The target was a LuxR-family regulatory protein from Clostridia, with the sequence: MTRTEVLRKIKEKQREVAIQVAQEALKELGIEPGKLSVDETSSNVRRDVSDYEIGLLYFLGYSTYRIASRLGLSAAGVKYRLEKMGIYEYANDLTMYINGNTVE

The starting design was a 75-residue minibinder: MKKEEKKELLKLLIKDIKKAAEEFIAQQNKIAKWAAKNGDKEEREIFEKINKKISEEIRKQEKKAIKAFKNYFLQ

Predicted complex (target, then binder):
């Protein structure tokens, strides 16, 4: 098993654990996943879908496609909001680190 | 593999594992800082609690992985 394969498995485990812990914590708090949006939405903007929820799902390992599908948004819209939050760049930095250790 | 080569590989793997945990937690903390600026009080408290639990478990998994590799290389 190479260093690259070890790192890949570590990253997969990190995502699996984070998702599991988040789901268990929400369950303990009596909060259904996807219900962390703001207390009020009424107007023309997607105000019932909070940037907090998008960021949490992305951190938990959901692709922009799955986040968009789950929340009723476009994938481009999800990516745009992640970029505005500065989170999308950090995911790219992590990928570059892994690829730098695995140059084929 | 020579004993010295195994020890060096182990050192590199431990460094990789620690860096991966640090980077994961840093990304998560960035989301928490964003939420502190943009969420209401209830959302901030929920996310902070979840963030703490995730960070603790990521640290536990880091320590488990390091221990497993140390044991493997001692065989």
């Amino acid at each position: 098993m190479t260093r690259t394969e070890v790192l890949r498995k570590i990253k997969e485990k990190q995502r699996e654990v984070a998702i599991q812990v988040a789901q268990e914590a929400l369950k303990e708090l009596g909060i259904e996943p996807g219900k962390l949006s703001v207390d009020e939405t009424s107007s023309n903007v997607r105000r019932d879908v909070s940037d907090y929820e998008i960021g949490l799902l992305y951190f938990l390992g959901y692709s922009t496609y799955r986040i968009a599908s789950r929340l009723g948004l476009s994938a481009a819209g999800v990516k745009y909001r992640l970029e505005k939050m500065g989170i999308y760049e950090y995911a790219n930095d992590l990928t570059m680190y892994i690829n730098g250790n695995t140059v084929e | 593999m020579k004993k010295e080569e195994k020890k060096e590989l182990l050192k590199l793997l431990i460094k990789d594992i620690k860096k991966a945990a640090e980077e994961f937690i840093a990304q998560q903390n960035k989301i928490a800082k964003w939420a502190a600026k943009n969420g209401d009080k209830e959302e901030r408290e929920i996310f902070e609690k979840i963030n703490k639990k995730i960070s603790e478990e990521i640290r536990k998994q880091e320590k488990k992985a390091i221990k497993a590799f140390k044991n493997y290389f001692l065989q």

All structures and binding outcomes described here came from computation, not measurement.

The site was a largely helical surface, engaged by both binder helices. At one end, target Arg3 formed a salt bridge with binder Asp16 amid binder leucines. In the middle, binder Phe24 and Ile54 lay along the target helix bearing Gln14, Ala18 and Val21. Beyond them, the binder covered a hydrophobic patch around target Tyr52, Leu56 and Phe59. Each trial edited the best design so far, termed the parent, and was compared with it.

## Trial 1: D16M and E23S

With D16M and E23S, the design scored far below the parent. The model could not place the variant reliably, so its contacts were unknown. Binder Glu23 had only grazed target Lys11, whereas Asp16 had paired with target Arg3. Losing that salt bridge to uncharged methionine was the likelier cause, although the edits were not separated.

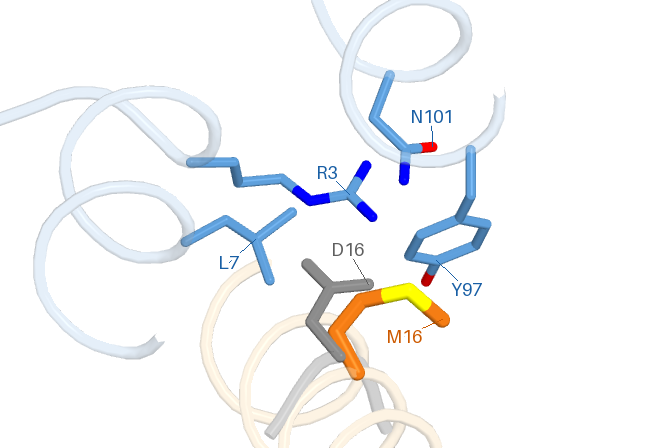
D16M laid onto the parent's pose, with the old side chain gray, the new one orange, and target Arg3, Leu7, Tyr97 and Asn101 blue. Only one of the repeated predictions is pictured each time, with dashes for its possible hydrogen bonds; the text follows the consensus of the predictions, so the two can differ.

## Trial 2: A35L and D40S

The edits A35L and D40S improved the modelled interface. Binder Ala35 had reached only target Tyr52, while leucine extended to Gly55, Leu56 and Phe59 as well, suggesting better filling of the hydrophobic patch. Binder loop position 40 had no persistent contact before or after. Elsewhere, binder Gln27 and Gln28 gained hydrogen bonds to the target backbone at Ile87 and Phe59, respectively. Both edits were carried forward.

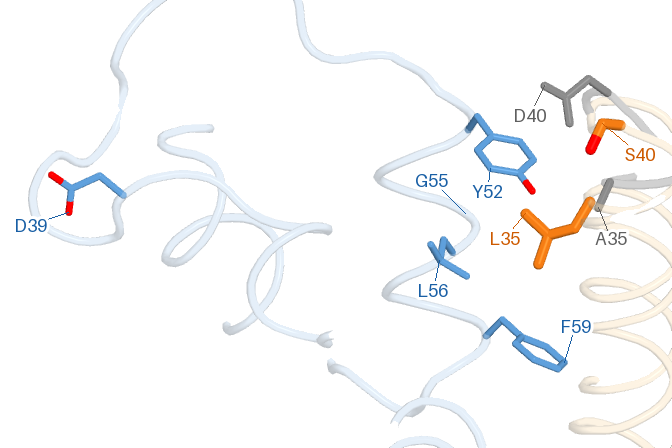
A35L and D40S with target Asp39, Tyr52, Gly55, Leu56 and Phe59.

## Trial 3: L13P and K30R

Together, L13P and K30R were predicted to diminish binding. Binder Leu13 had rested against target Arg3 and Val6; proline kept neither contact, and binder Leu9 also left target Arg3. Binder position 30 exchanged packing against target Ile87 for a salt bridge with Glu89. Proline lacks the amide hydrogen that sustains a helix, and its disruption probably outweighed the new charge pair.

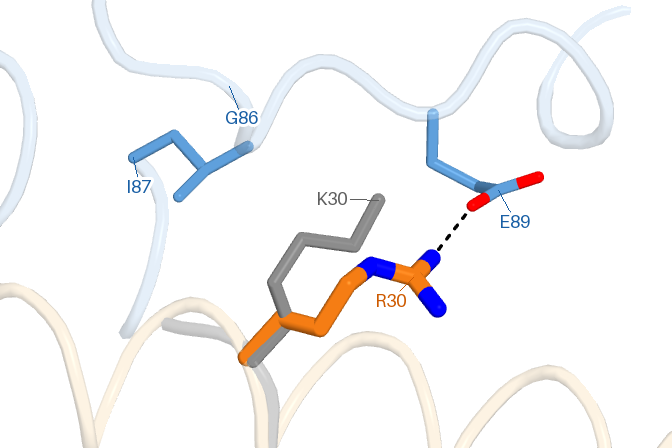
K30R beside target Gly86, Ile87 and Glu89.

## Trial 4: A32S and I54L

The variant carrying A32S and I54L was less likely to bind, by the model. Binder Ala32 had sat against target Phe59, which the more polar serine scarcely met. Binder Leu54 retained target Ala18 and Val21 and added Val17, but binder Phe24 lost target Ala18 and binder Ile50 lost target Leu26. Either a hydroxyl beside the aromatic ring or leucine's different branching may have unsettled the packing.

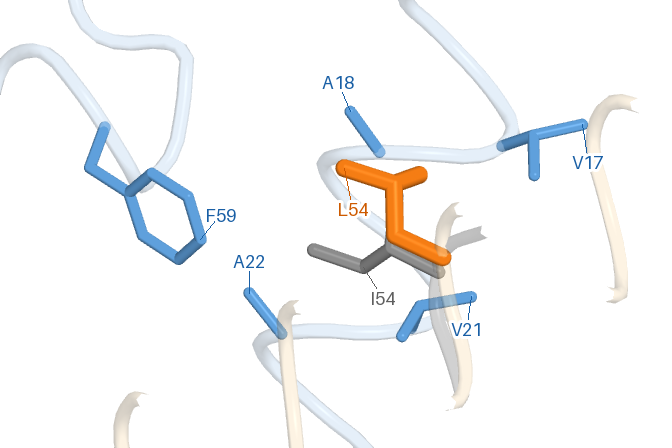
I54L among target Val17, Ala18, Val21, Ala22 and Phe59.

## Trial 5: I17M and I54N

After I17M and I54N, the modelled interface deteriorated. Methionine at binder position 17 preserved the contact with target Ile10, but asparagine at 54 kept only target Ala18 and gave up Val21. A polar amide was presumably a poor substitute for isoleucine against these nonpolar side chains.

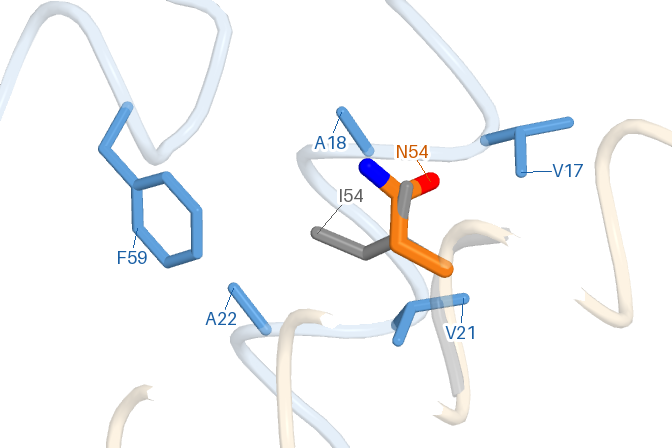
I54N with target Val17, Ala18, Val21, Ala22 and Phe59.

## Trial 6: Q28M and E43Q

Combining Q28M with E43Q was predicted to boost binding. Binder Gln28 had hydrogen-bonded to the backbone of target Phe59, and methionine packed against that residue instead. Binder Glu43 had touched and hydrogen-bonded to target Tyr52, whereas glutamine lay against Leu56. The binder shifted, bringing its Phe24 onto target Ile87 and its Gln27 onto target Met85 and Ile87. This patch appeared to reward nonpolar packing more than hydrogen bonding, and both edits entered the parent.

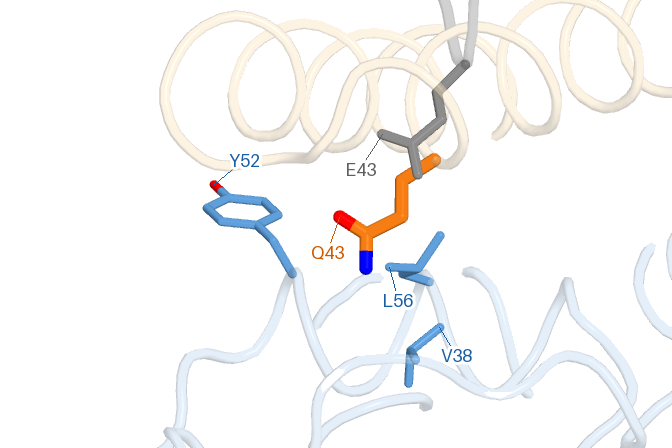
E43Q near target Val38, Tyr52 and Leu56.

## Trial 7: L9M and Q61L

The design with L9M and Q61L scored above the parent. Binder position 9 stayed against target Arg3, while position 61 moved from target Val17 to Lys13 and Gln14. Leucine may have suited the aliphatic stems of those polar residues, though its contribution was not isolated. Binder Trp34 also gained a hydrogen bond to target Ser50, and binder Phe24 reached target Arg15. Both edits were retained.

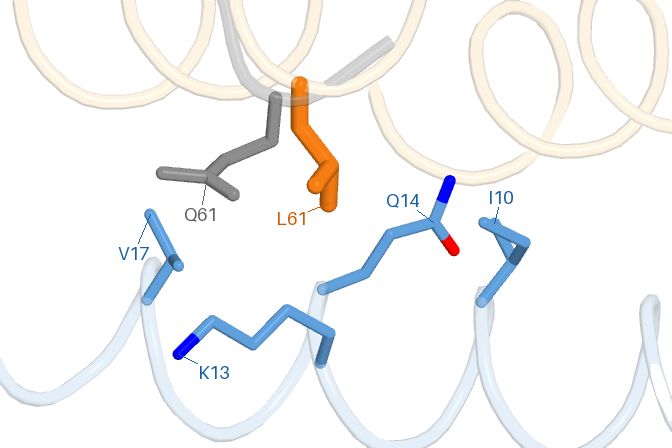
Q61L alongside target Ile10, Lys13, Gln14 and Val17.

## Trial 8: A21T and K64E

Introducing A21T and K64E made binding less likely, by the model. Binder position 21 only brushed target Gln14 as either residue, and position 64 had no lasting contact with either charge. The contacts did not explain the decline.

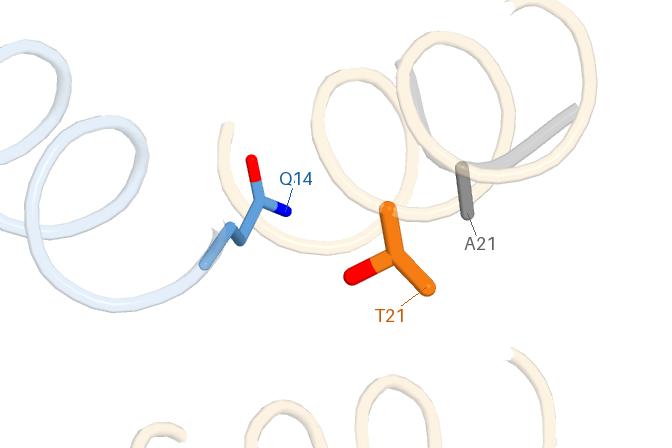
A21T next to target Gln14.

## Trial 9: M28K and I46V

The pair M28K and I46V scored below the parent. Binder Lys28 kept methionine's contact with target Phe59 and added a hydrogen bond to its backbone. The smaller valine at binder position 46 held target Ile31 but traded Leu36 for Leu29. As the pose moved, binder Phe24, Gln27 and Lys30 parted from target Ile87, Met85 and Tyr52, respectively, losses that new contacts nearby apparently did not offset.

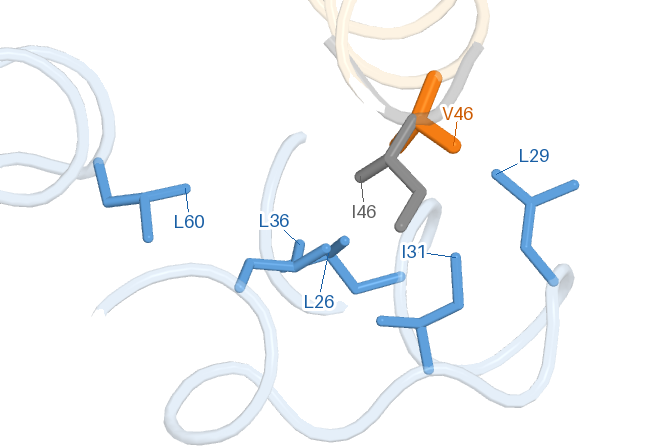
I46V among target Leu26, Leu29, Ile31, Leu36 and Leu60.

## Trial 10: Q27H and I58M

With Q27H and I58M, the modelled interface deteriorated sharply. Binder Gln27 had lain against target Met85, but histidine found no stable partner. Binder Met58 kept target Gln14 and added Val17. The binder repositioned, and its Phe24 lost target Arg15 and Ile87. A rigid ring may have fitted poorly where flexible glutamine had served, although methionine could also have contributed.

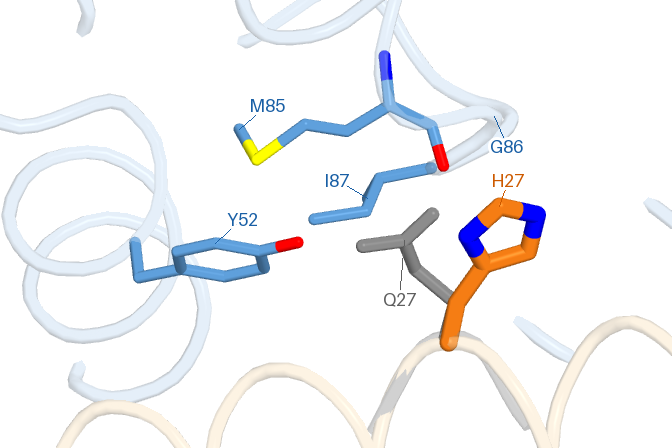
Q27H with target Tyr52, Met85, Gly86 and Ile87.

## Trial 11: K19N and M28K

The edits K19N and M28K were predicted to diminish binding. Binder position 19 made no sustained contact in either form. Binder Lys28 again added a hydrogen bond to the backbone of target Phe59, and the pose shifted with the same losses as in trial 9. The recurrence with a different companion edit pointed to lysine, whose charge may be costly beside a hydrophobic patch.

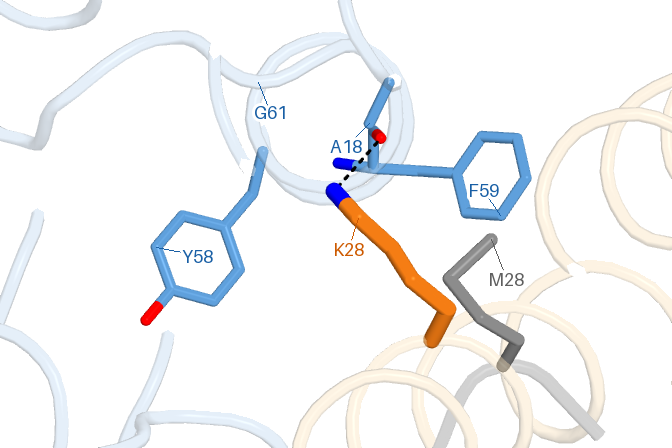
M28K near target Ala18, Tyr58, Phe59 and Gly61.

## Trial 12: M28K and I58M

Pairing M28K with I58M left the design less likely to bind, by the model. Binder Met58 spread from target Gln14 onto Val17 and Ala18, while binder Lys28 repeated its bond to the target Phe59 backbone, with the same losses nearby. The extra reach of methionine evidently did not compensate. Because this decline was milder than that of trial 10, which shared I58M, it also strengthened the suspicion against Q27H.

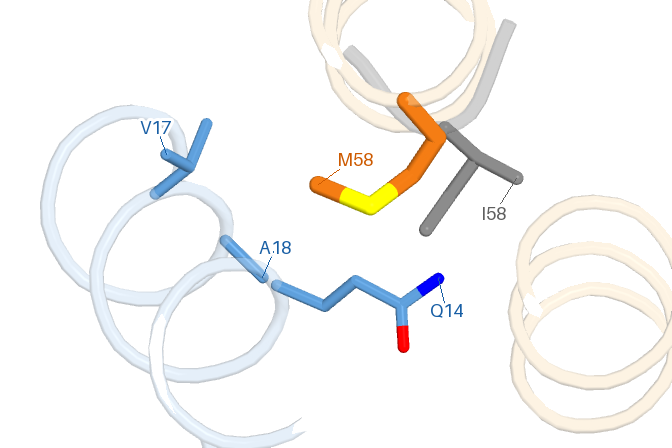
I58M beside target Gln14, Val17 and Ala18.

## Trial 13: N38Q and E42F

The variant with N38Q and E42F scored far below the parent, and no dependable bound arrangement emerged. Both binder positions had been peripheral, with Asn38 skimming target Thr41 and Arg46, and binder Glu42 skimming target Leu36. Larger side chains may have crowded this rim, but such faint contacts did not account for so large a fall.

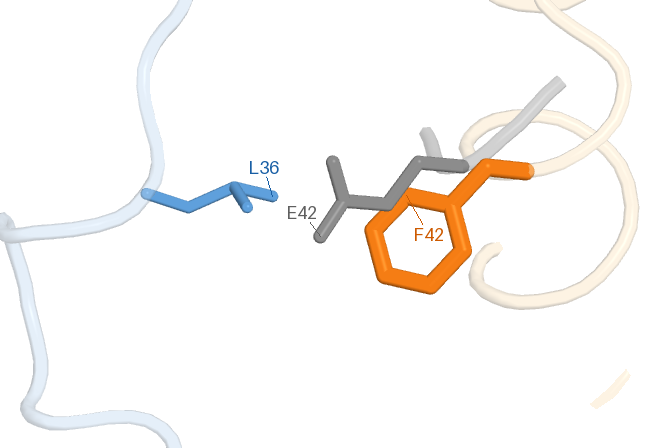
E42F laid onto the parent's pose, with target Leu36.

## Trial 14: K49E and K53R

Making K49E and K53R left predicted binding essentially unchanged. Binder position 49 leaned on target Leu29 despite the charge reversal, probably through the methylene groups common to both residues. Binder Arg53, like lysine, touched target Ala25 and formed a salt bridge with Glu28. Neither edit was carried forward.

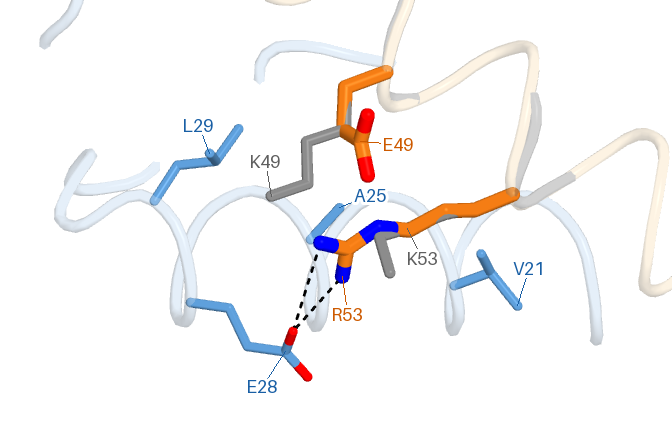
K53R and K49E with target Val21, Ala25, Glu28 and Leu29.

## Trial 15: I31M and E57V

Together, I31M and E57V were predicted to diminish binding greatly. Binder Ile31 had spanned target Tyr52, Gly55 and Phe59; methionine kept Gly55 and reached Ile87 but left the aromatic residues. Binder Val57 retained target Val21 and added Val17. Weaker aromatic packing was a plausible cause, although replacing glutamate with valine, a poorer helix former, may also have mattered.

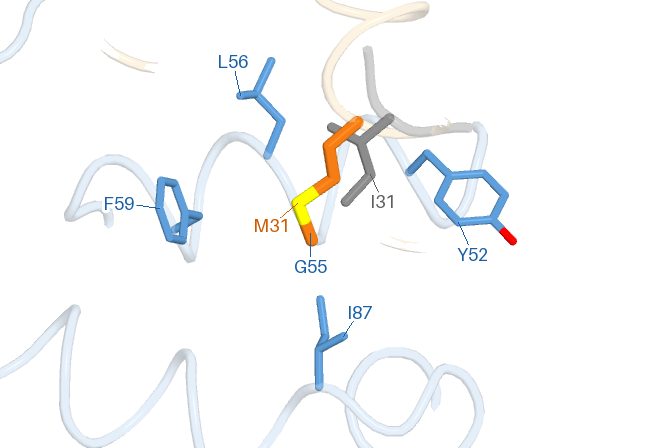
I31M among target Tyr52, Gly55, Leu56, Phe59 and Ile87.

## Trial 16: S40T and I54M

With S40T and I54M, the design was far less likely to bind, by the model. Binder Ser40 had glancing contact with target Glu40 and Thr41, which threonine did not sustain. Binder Met54 kept target Ala18 and Phe59 but lost Val21, and binder Lys53 came away from target Ala25. Leucine, asparagine and methionine at 54 had each accompanied a decline, suggesting that isoleucine's shape mattered, though none was tested alone.

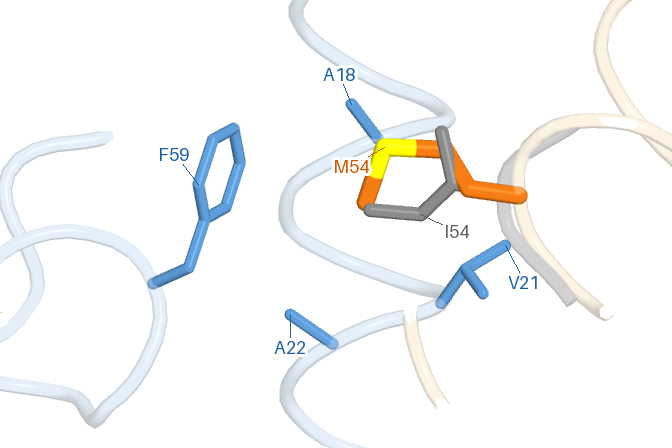
I54M with target Ala18, Val21, Ala22 and Phe59.

## The resulting design

The best design, from trial 7, combined L9M, Q28M, A35L, D40S, E43Q and Q61L. It scored far above the starting design, and its interface was predicted with confidence.

Its sequence was: MKKEEKKEMLKLLIKDIKKAAEEFIAQMNKIAKWLAKNGSKEQREIFEKINKKISEEIRKLEKKAIKAFKNYFLQ

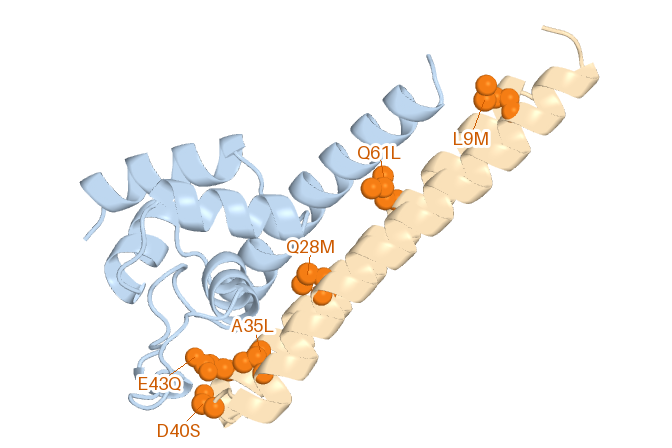
The final complex, with the target pale blue, the binder pale orange and side chains differing from the start as orange spheres.

The predictions favored a binder that covered target Tyr52, Leu56 and Phe59 with nonpolar side chains, here Met28, Ile31, Trp34, Leu35 and Phe47. Along the target helix from Lys13 to Leu26, they favored binder Phe24, Ile50, Ile54, Ile58 and Leu61, with β-branched isoleucine apparently preferred at 54, as at 31. Around this core, the best model had binder Gln27 against target Met85, an acid at binder position 16 facing target Arg3, and a base at 53 facing target Glu28, where lysine and arginine served alike.

Since edits came in pairs, preferences at single positions remained inferences. On the binder, the predictions argued against proline at 13, loss of the acid at 16, histidine at 27, lysine at 28, replacement of isoleucine at 31 or 54, and larger residues at 38 and 42 together. Overall, they favored close-fitting hydrophobic packing, with the existing salt bridges intact, over polar bonds gained at its expense.